# Designing a minibinder for an exonuclease domain-containing protein

The target is an exonuclease domain-containing protein from Anopheles christyi.

Target sequence: MSQMSVQNLVWIDLEMTGLDVDEDRILEMACIITDSQLNIIAKGPNIIINEPDTVLDRMDSWCKDHHGKSGLIAAVKKSTYSLEQAEKDVLDFVKKYCPQRSCPMA

Starting binder sequence: QLSAARRVSIIPPIYYDDDDDDDYVYDVTVIVEVGDDVYYVVLEYDDNDGDLVVIEEEGVSPSEEEQLKNVAKMVLSLFPQ

Modelled complex:
Amino acid sequence: MSQMSVQNLVWIDLEMTGLDVDEDRILEMACIITDSQLNIIAKGPNIIINEPDTVLDRMDSWCKDHHGKSGLIAAVKKSTYSLEQAEKDVLDFVKKYCPQRSCPMA
Amino acid sequence: QLSAARRVSIIPPIYYDDDDDDDYVYDVTVIVEVGDDVYYVVLEYDDNDGDLVVIEEEGVSPSEEEQLKNVAKMVLSLFPQ
Repeated sequence: MSQMSVQNLVWIDLEMTGLDVDEDRILEMACIITDSQLNIIAKGPNIIINEPDTVLDRMDSWCKDHHGKSGLIAAVKKSTYSLEQAEKDVLDFVKKYCPQRSCPMA
Repeated sequence: QLSAARRVSIIPPIYYDDDDDDDYVYDVTVIVEVGDDVYYVVLEYDDNDGDLVVIEEEGVSPSEEEQLKNVAKMVLSLFPQ
């Protein structure tokens, strides 16, 4: 399959509450697969991840304002997805186009 | 300073196939967007050590470089190597 070559690229896109991997959380995870010329081969899931109000309330004012205006905070509160479920769905998608160890991470 | 990661995009090296005798070494680019501003670090992954080393950066402090390195490690850990 042409999508199994080392030329396919995986792109992971995250929206986060901050950059501290120990204190901050991922709110949205998206994935796409491109070929080596950056043509999109497949668009993977775009998953909004539920986090409690205590996590959302700790964001700084810039983050609260920006994510509020985009509608992300409302979507996070409504979501039923956990990070673990999002990771599984993204991994399952990536495996369809990039068998283990056949694509570099984007 | 970077208050929140808006978008983390990981871009592998242009050439994955290494014709040299060297071990696989490839770059991971972490791009952070804050509003309309874009910042990045380029990290080199050394297959022998399993370590990420910052080799290029734009607009980030040393502590921010470390944060972006840790985000890259987190993302890479989601997928089996």

All structures and binding effects described here are computed predictions, not measurements.

## The N-terminal segment and the helix

Problem: What does the replacement S3Q do in the binder's N-terminal loop?

Solution: Predicted affinity holds steady, so the starting design remains the reference, the best design so far. Binder Ser3 hydrogen-bonds to target Asp60, whereas the longer glutamine only grazes it, suggesting that this bond contributes little.

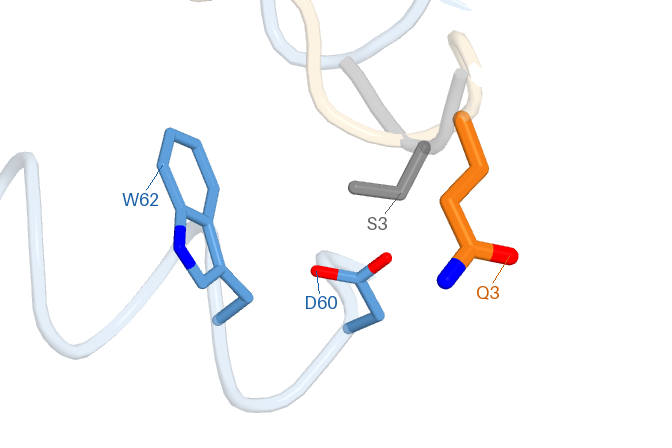
S3Q, with the old side chain in gray, the new in orange, and target Asp60 and Trp62 in blue. In every panel, a dashed line is a polar contact in that particular model; the text follows the consensus of the predictions, so the two can differ.

Problem: How does R6T+M74Y, spanning that loop and the helix, fare?

Solution: Predicted affinity rises, and this mutant becomes the reference. Binder Thr6 gives up arginine's salt bridge to target Glu15 and rests against Trp62 and His66. Binder Tyr74 keeps methionine's contact with target Ile26, trades Val21 for Met29, and hydrogen-bonds to Glu87. Either replacement could be responsible.

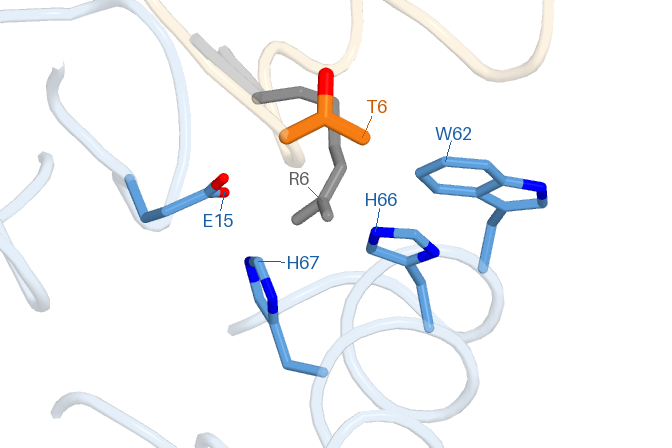
R6T beside target Glu15, Trp62, His66 and His67.

Problem: What follows from I10R+L76D+L78Y, in the first strand and the helix?

Solution: Predicted affinity falls sharply. In the reference, binder Ile10 pairs with the backbone of target Ile12, and binder Leu78 lies against target Glu87. The mutant cannot be placed reliably, so its contacts are unknown. New charges near nonpolar surface are one possible cause.

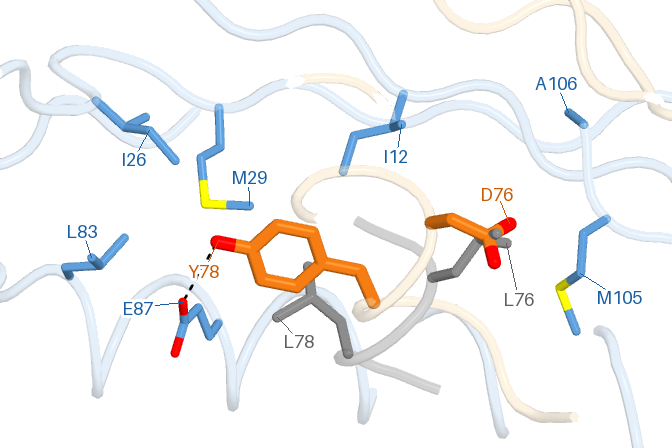
L78Y and L76D with target residues including Met29, Glu87 and Met105.

Problem: What happens when Y74F removes a hydroxyl from the helix?

Solution: Predicted affinity decreases. Binder Phe74 touches target Val21 and Ile26 but loses the Glu87 hydrogen bond and the packing against Met29 and Glu87. Since only the hydroxyl differs, it probably helps hold the ring toward the carboxylate. Tyrosine stays.

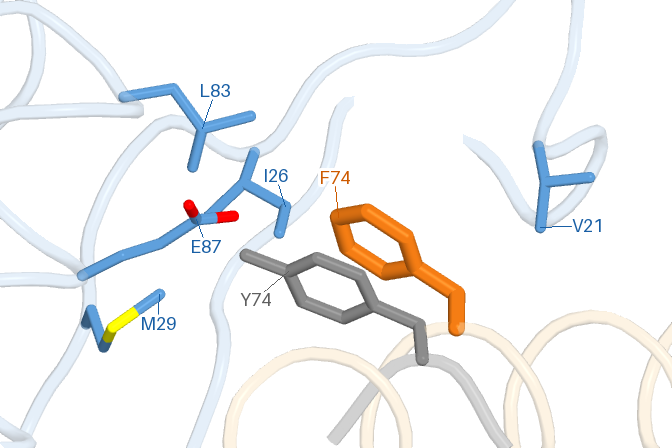
Y74F among target Val21, Ile26, Met29 and Glu87.

Problem: How does the binder respond to A4T+F79L, in its terminal loops?

Solution: There is no clear change in predicted affinity, and neither replacement is kept. Binder Thr4 gains a contact with target Asp60. Binder Leu79 retains target Val94 but loses phenylalanine's contacts with Ile12 and Leu91. The effects may cancel, or both may be small.

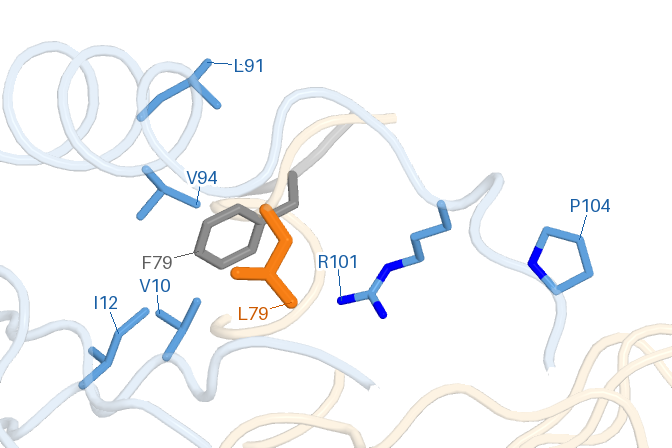
F79L near target Ile12, Leu91 and Val94.

Problem: Does Q67K, on the helix, make a difference?

Solution: Predicted affinity stays level, and the reference stands. Glutamine and lysine both lean on target Leu19, probably through their methylene groups, which would leave the added charge with little role.

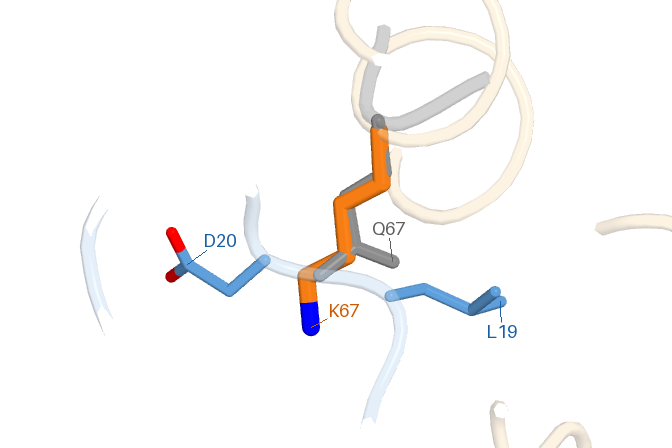
Q67K beside target Leu19 and Asp20.

## The first strand and its flanking loops

Problem: What does A4P+R7M do around the start of the strand?

Solution: Predicted affinity falls. Binder Met7 cannot form arginine's salt bridge to target Asp13, and binder Pro4 makes little contact. Binder Thr6 also leaves target Trp62 and His66, while binder Val8 loses its backbone bond to target Leu14. The segment appears to loosen, whether from proline's rigidity or the missing charge.

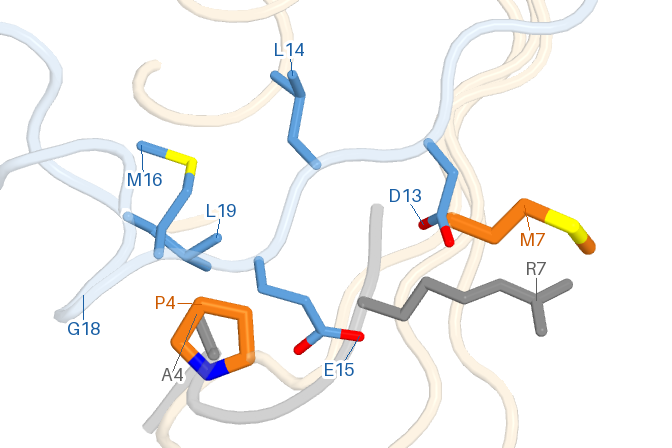
A4P+R7M with target residues including Asp13, Leu14 and Glu15.

Problem: What comes of P12V, farther along the strand?

Solution: Predicted affinity increases, making this the reference. Binder Pro12 sits against target Leu9, Val10 and Trp11 but has no backbone NH to donate. Valine has one and forms a backbone hydrogen bond with target Val10, while binder Ile14 gains another with target Asn8. Longer strand pairing is the likely benefit.

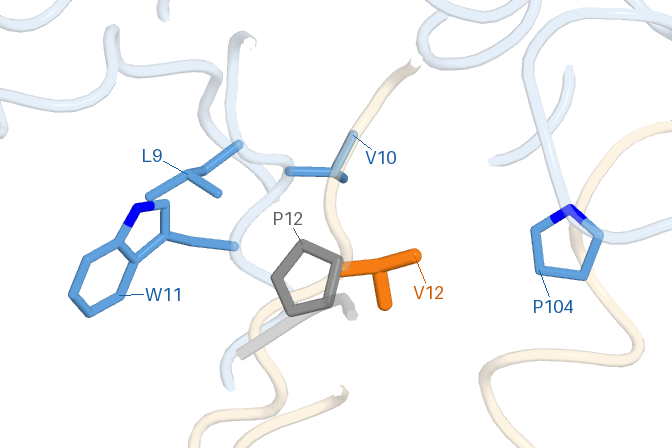
P12V alongside target Leu9, Val10 and Trp11.

Problem: How does Y16Q, in the loop after the strand, compare?

Solution: Predicted affinity is essentially unchanged, and tyrosine is retained. Binder Tyr16 hydrogen-bonds to target Asn8 and the Tyr97 backbone, while glutamine merely brushes target Ser5 and Gln7. Those bonds seem dispensable, perhaps because water can substitute.

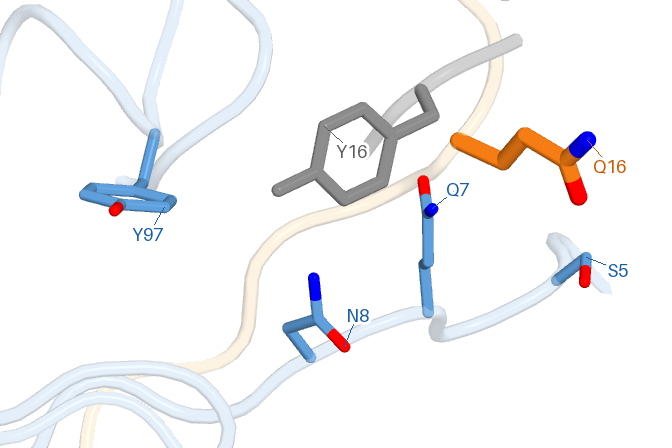
Y16Q near target Ser5, Gln7, Asn8 and Tyr97.

Problem: What if I14E+L78E puts acids in this loop and the helix?

Solution: Predicted affinity hardly moves, so the reference stays. Binder Glu14 keeps the backbone bond to target Asn8 and adds another hydrogen bond there, but loses Val10, Tyr97 and Cys98. Binder Glu78 sits near the like charge of target Glu87. New contacts elsewhere, with target Leu19 and Trp62, may compensate.

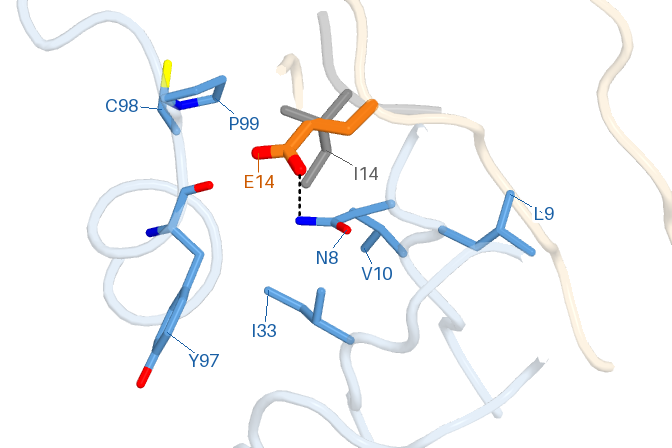
I14E among target Asn8, Val10, Tyr97 and Cys98.

Problem: What is the effect of V12I+P13V within the strand?

Solution: Predicted affinity decreases. Binder Ile12 still pairs with target Val10, and binder Val13 meets target Leu9. However, the binder shifts, and its Ile14 loses the backbone bond to target Asn8 and contact with Val10. The end of the pairing seems to fray, though neither replacement is tested alone.

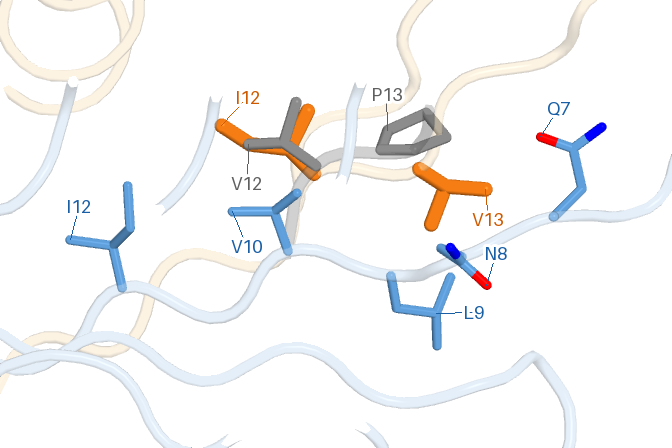
V12I+P13V alongside target Asn8, Leu9 and Val10.

Problem: Where does I11W+I14S, in the strand and the following loop, lead?

Solution: It leads to a fall in predicted affinity. Binder Trp11 touches target Leu9 and Trp11, just as isoleucine does. Binder Ser14 holds target Asn8 but loses Val10, Tyr97 and Cys98. The Glu14 mutant tolerates those same losses, so serine's small size or tryptophan's bulk may also matter.

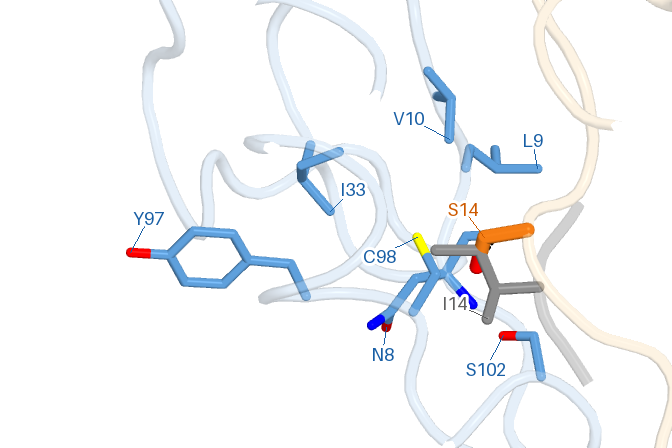
I14S with target Asn8, Val10, Tyr97 and Cys98.

Problem: How does T6S+R7I play out at the entry to the strand?

Solution: Predicted affinity remains about the same, and the pair is not adopted. Threonine and serine both just skim target Leu14 and Glu15, while isoleucine loosens arginine's contact with target Glu15. Binder Arg7 shows no salt bridge in this reference, so there may be little to lose.

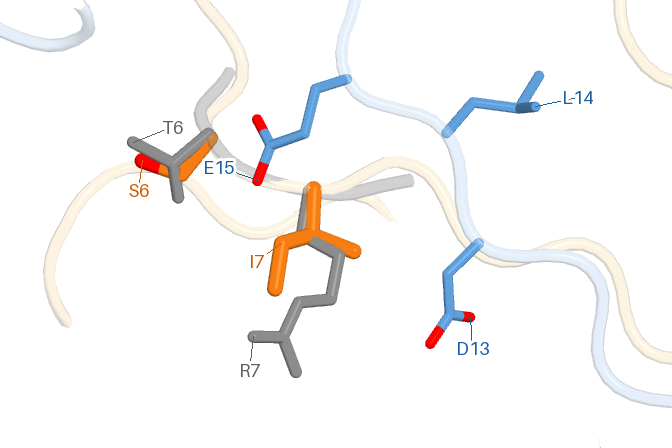
T6S+R7I beside target Asp13, Leu14 and Glu15.

## Across the strands, loops and helix

Problem: What results from I10E+Y26S+V75I, in two strands and the helix?

Solution: Predicted affinity decreases steeply. Binder Glu10 keeps the backbone bond to target Ile12 but loses packing with Leu14. Binder Ser26 gives up tyrosine's contact with target Pro104, while binder Ile75 reaches target Leu14 as well as Ile12. A charge beside nonpolar residues is a plausible cost, as is the missing ring.

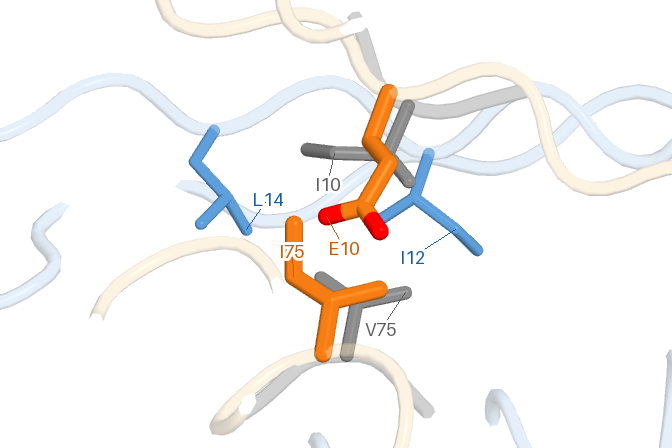
I10E and V75I with target Ile12 and Leu14.

Problem: What does I14L+Y15E+L78M do in the loop after the strand and in the helix?

Solution: Predicted affinity rises, and all three replacements enter the reference. Binder Leu14 keeps isoleucine's partners and adds target Ile33. Binder Glu15 lies against target Pro99 and Ser102, and the Ser102 backbone bond passes from binder position 15 to Tyr16. Flexible binder Met78 reaches target Met29 as well as Glu87. A closer fit seems likely, but no single replacement can be credited.

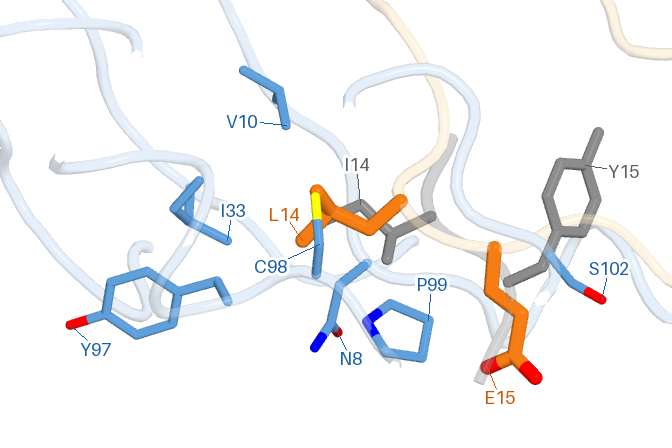
I14L and Y15E among target Asn8, Ile33, Pro99 and Ser102.

Problem: How does V8A+S9T+F79L, in the first strand and C-terminal loop, fare?

Solution: Predicted affinity is little altered, leaving the reference in place. Binder Ala8 preserves the backbone bond to target Leu14, and binder Thr9 keeps the hydrogen bond to target Asp13 while adding Trp11. Binder Leu79 holds target Val94 but loses Val90, Leu91 and Met105, possibly offset by new packing elsewhere.

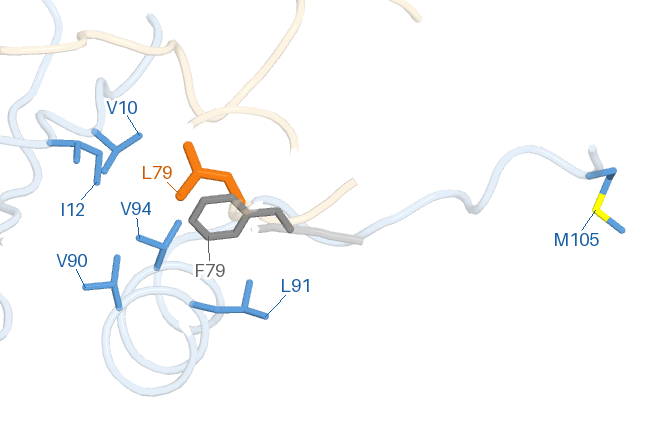
F79L near target Val90, Leu91, Val94 and Met105.

Problem: What does V8A do by itself?

Solution: Predicted affinity stays flat, and valine is kept. Either residue forms the backbone bond to target Leu14, suggesting that the main chain matters more here than side-chain size.

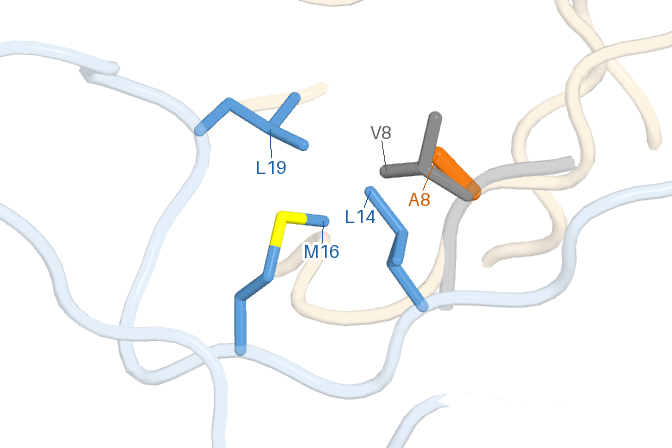
V8A beside target Leu14, Met16 and Leu19.

## The whole interface

The best design carries R6T+P12V+I14L+Y15E+M74Y+L78M. Its predicted affinity is far above that of the start, and its interface is modelled with confidence.

Final binder sequence: QLSAATRVSIIVPLEYDDDDDDDYVYDVTVIVEVGDDVYYVVLEYDDNDGDLVVIEEEGVSPSEEEQLKNVAKYVLSMFPQ

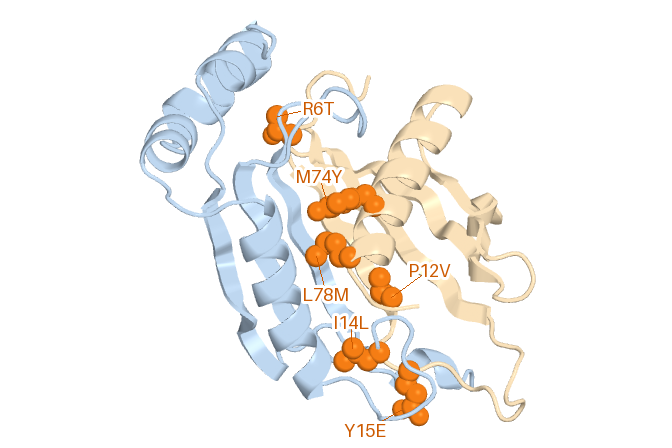
The final complex, with the target in pale blue, the binder in pale orange, and side chains that differ from the start as orange spheres.

The predictions favor a binder whose positions 6, 8, 10, 12 and 14 pair backbone to backbone with target Met16, Leu14, Ile12, Val10 and Asn8. The clearest single-position lessons are valine over proline at binder position 12, and tyrosine over phenylalanine at 74, where it can hydrogen-bond to target Glu87.

Combined replacements give less direct support to binder Thr6, Leu14, Glu15 and Met78, with nonpolar Leu14 reaching target Ile33 and Met78 reaching target Met29. Binder positions 3, 8, 16 and 67 tolerate the alternatives tried.

The predictions argue against changes that disturb either end of the strand pairing, as A4P+R7M and V12I+P13V do. They also favor keeping binder position 10 nonpolar: both mutants with a charge there show large falls in predicted affinity, although each carries other replacements too.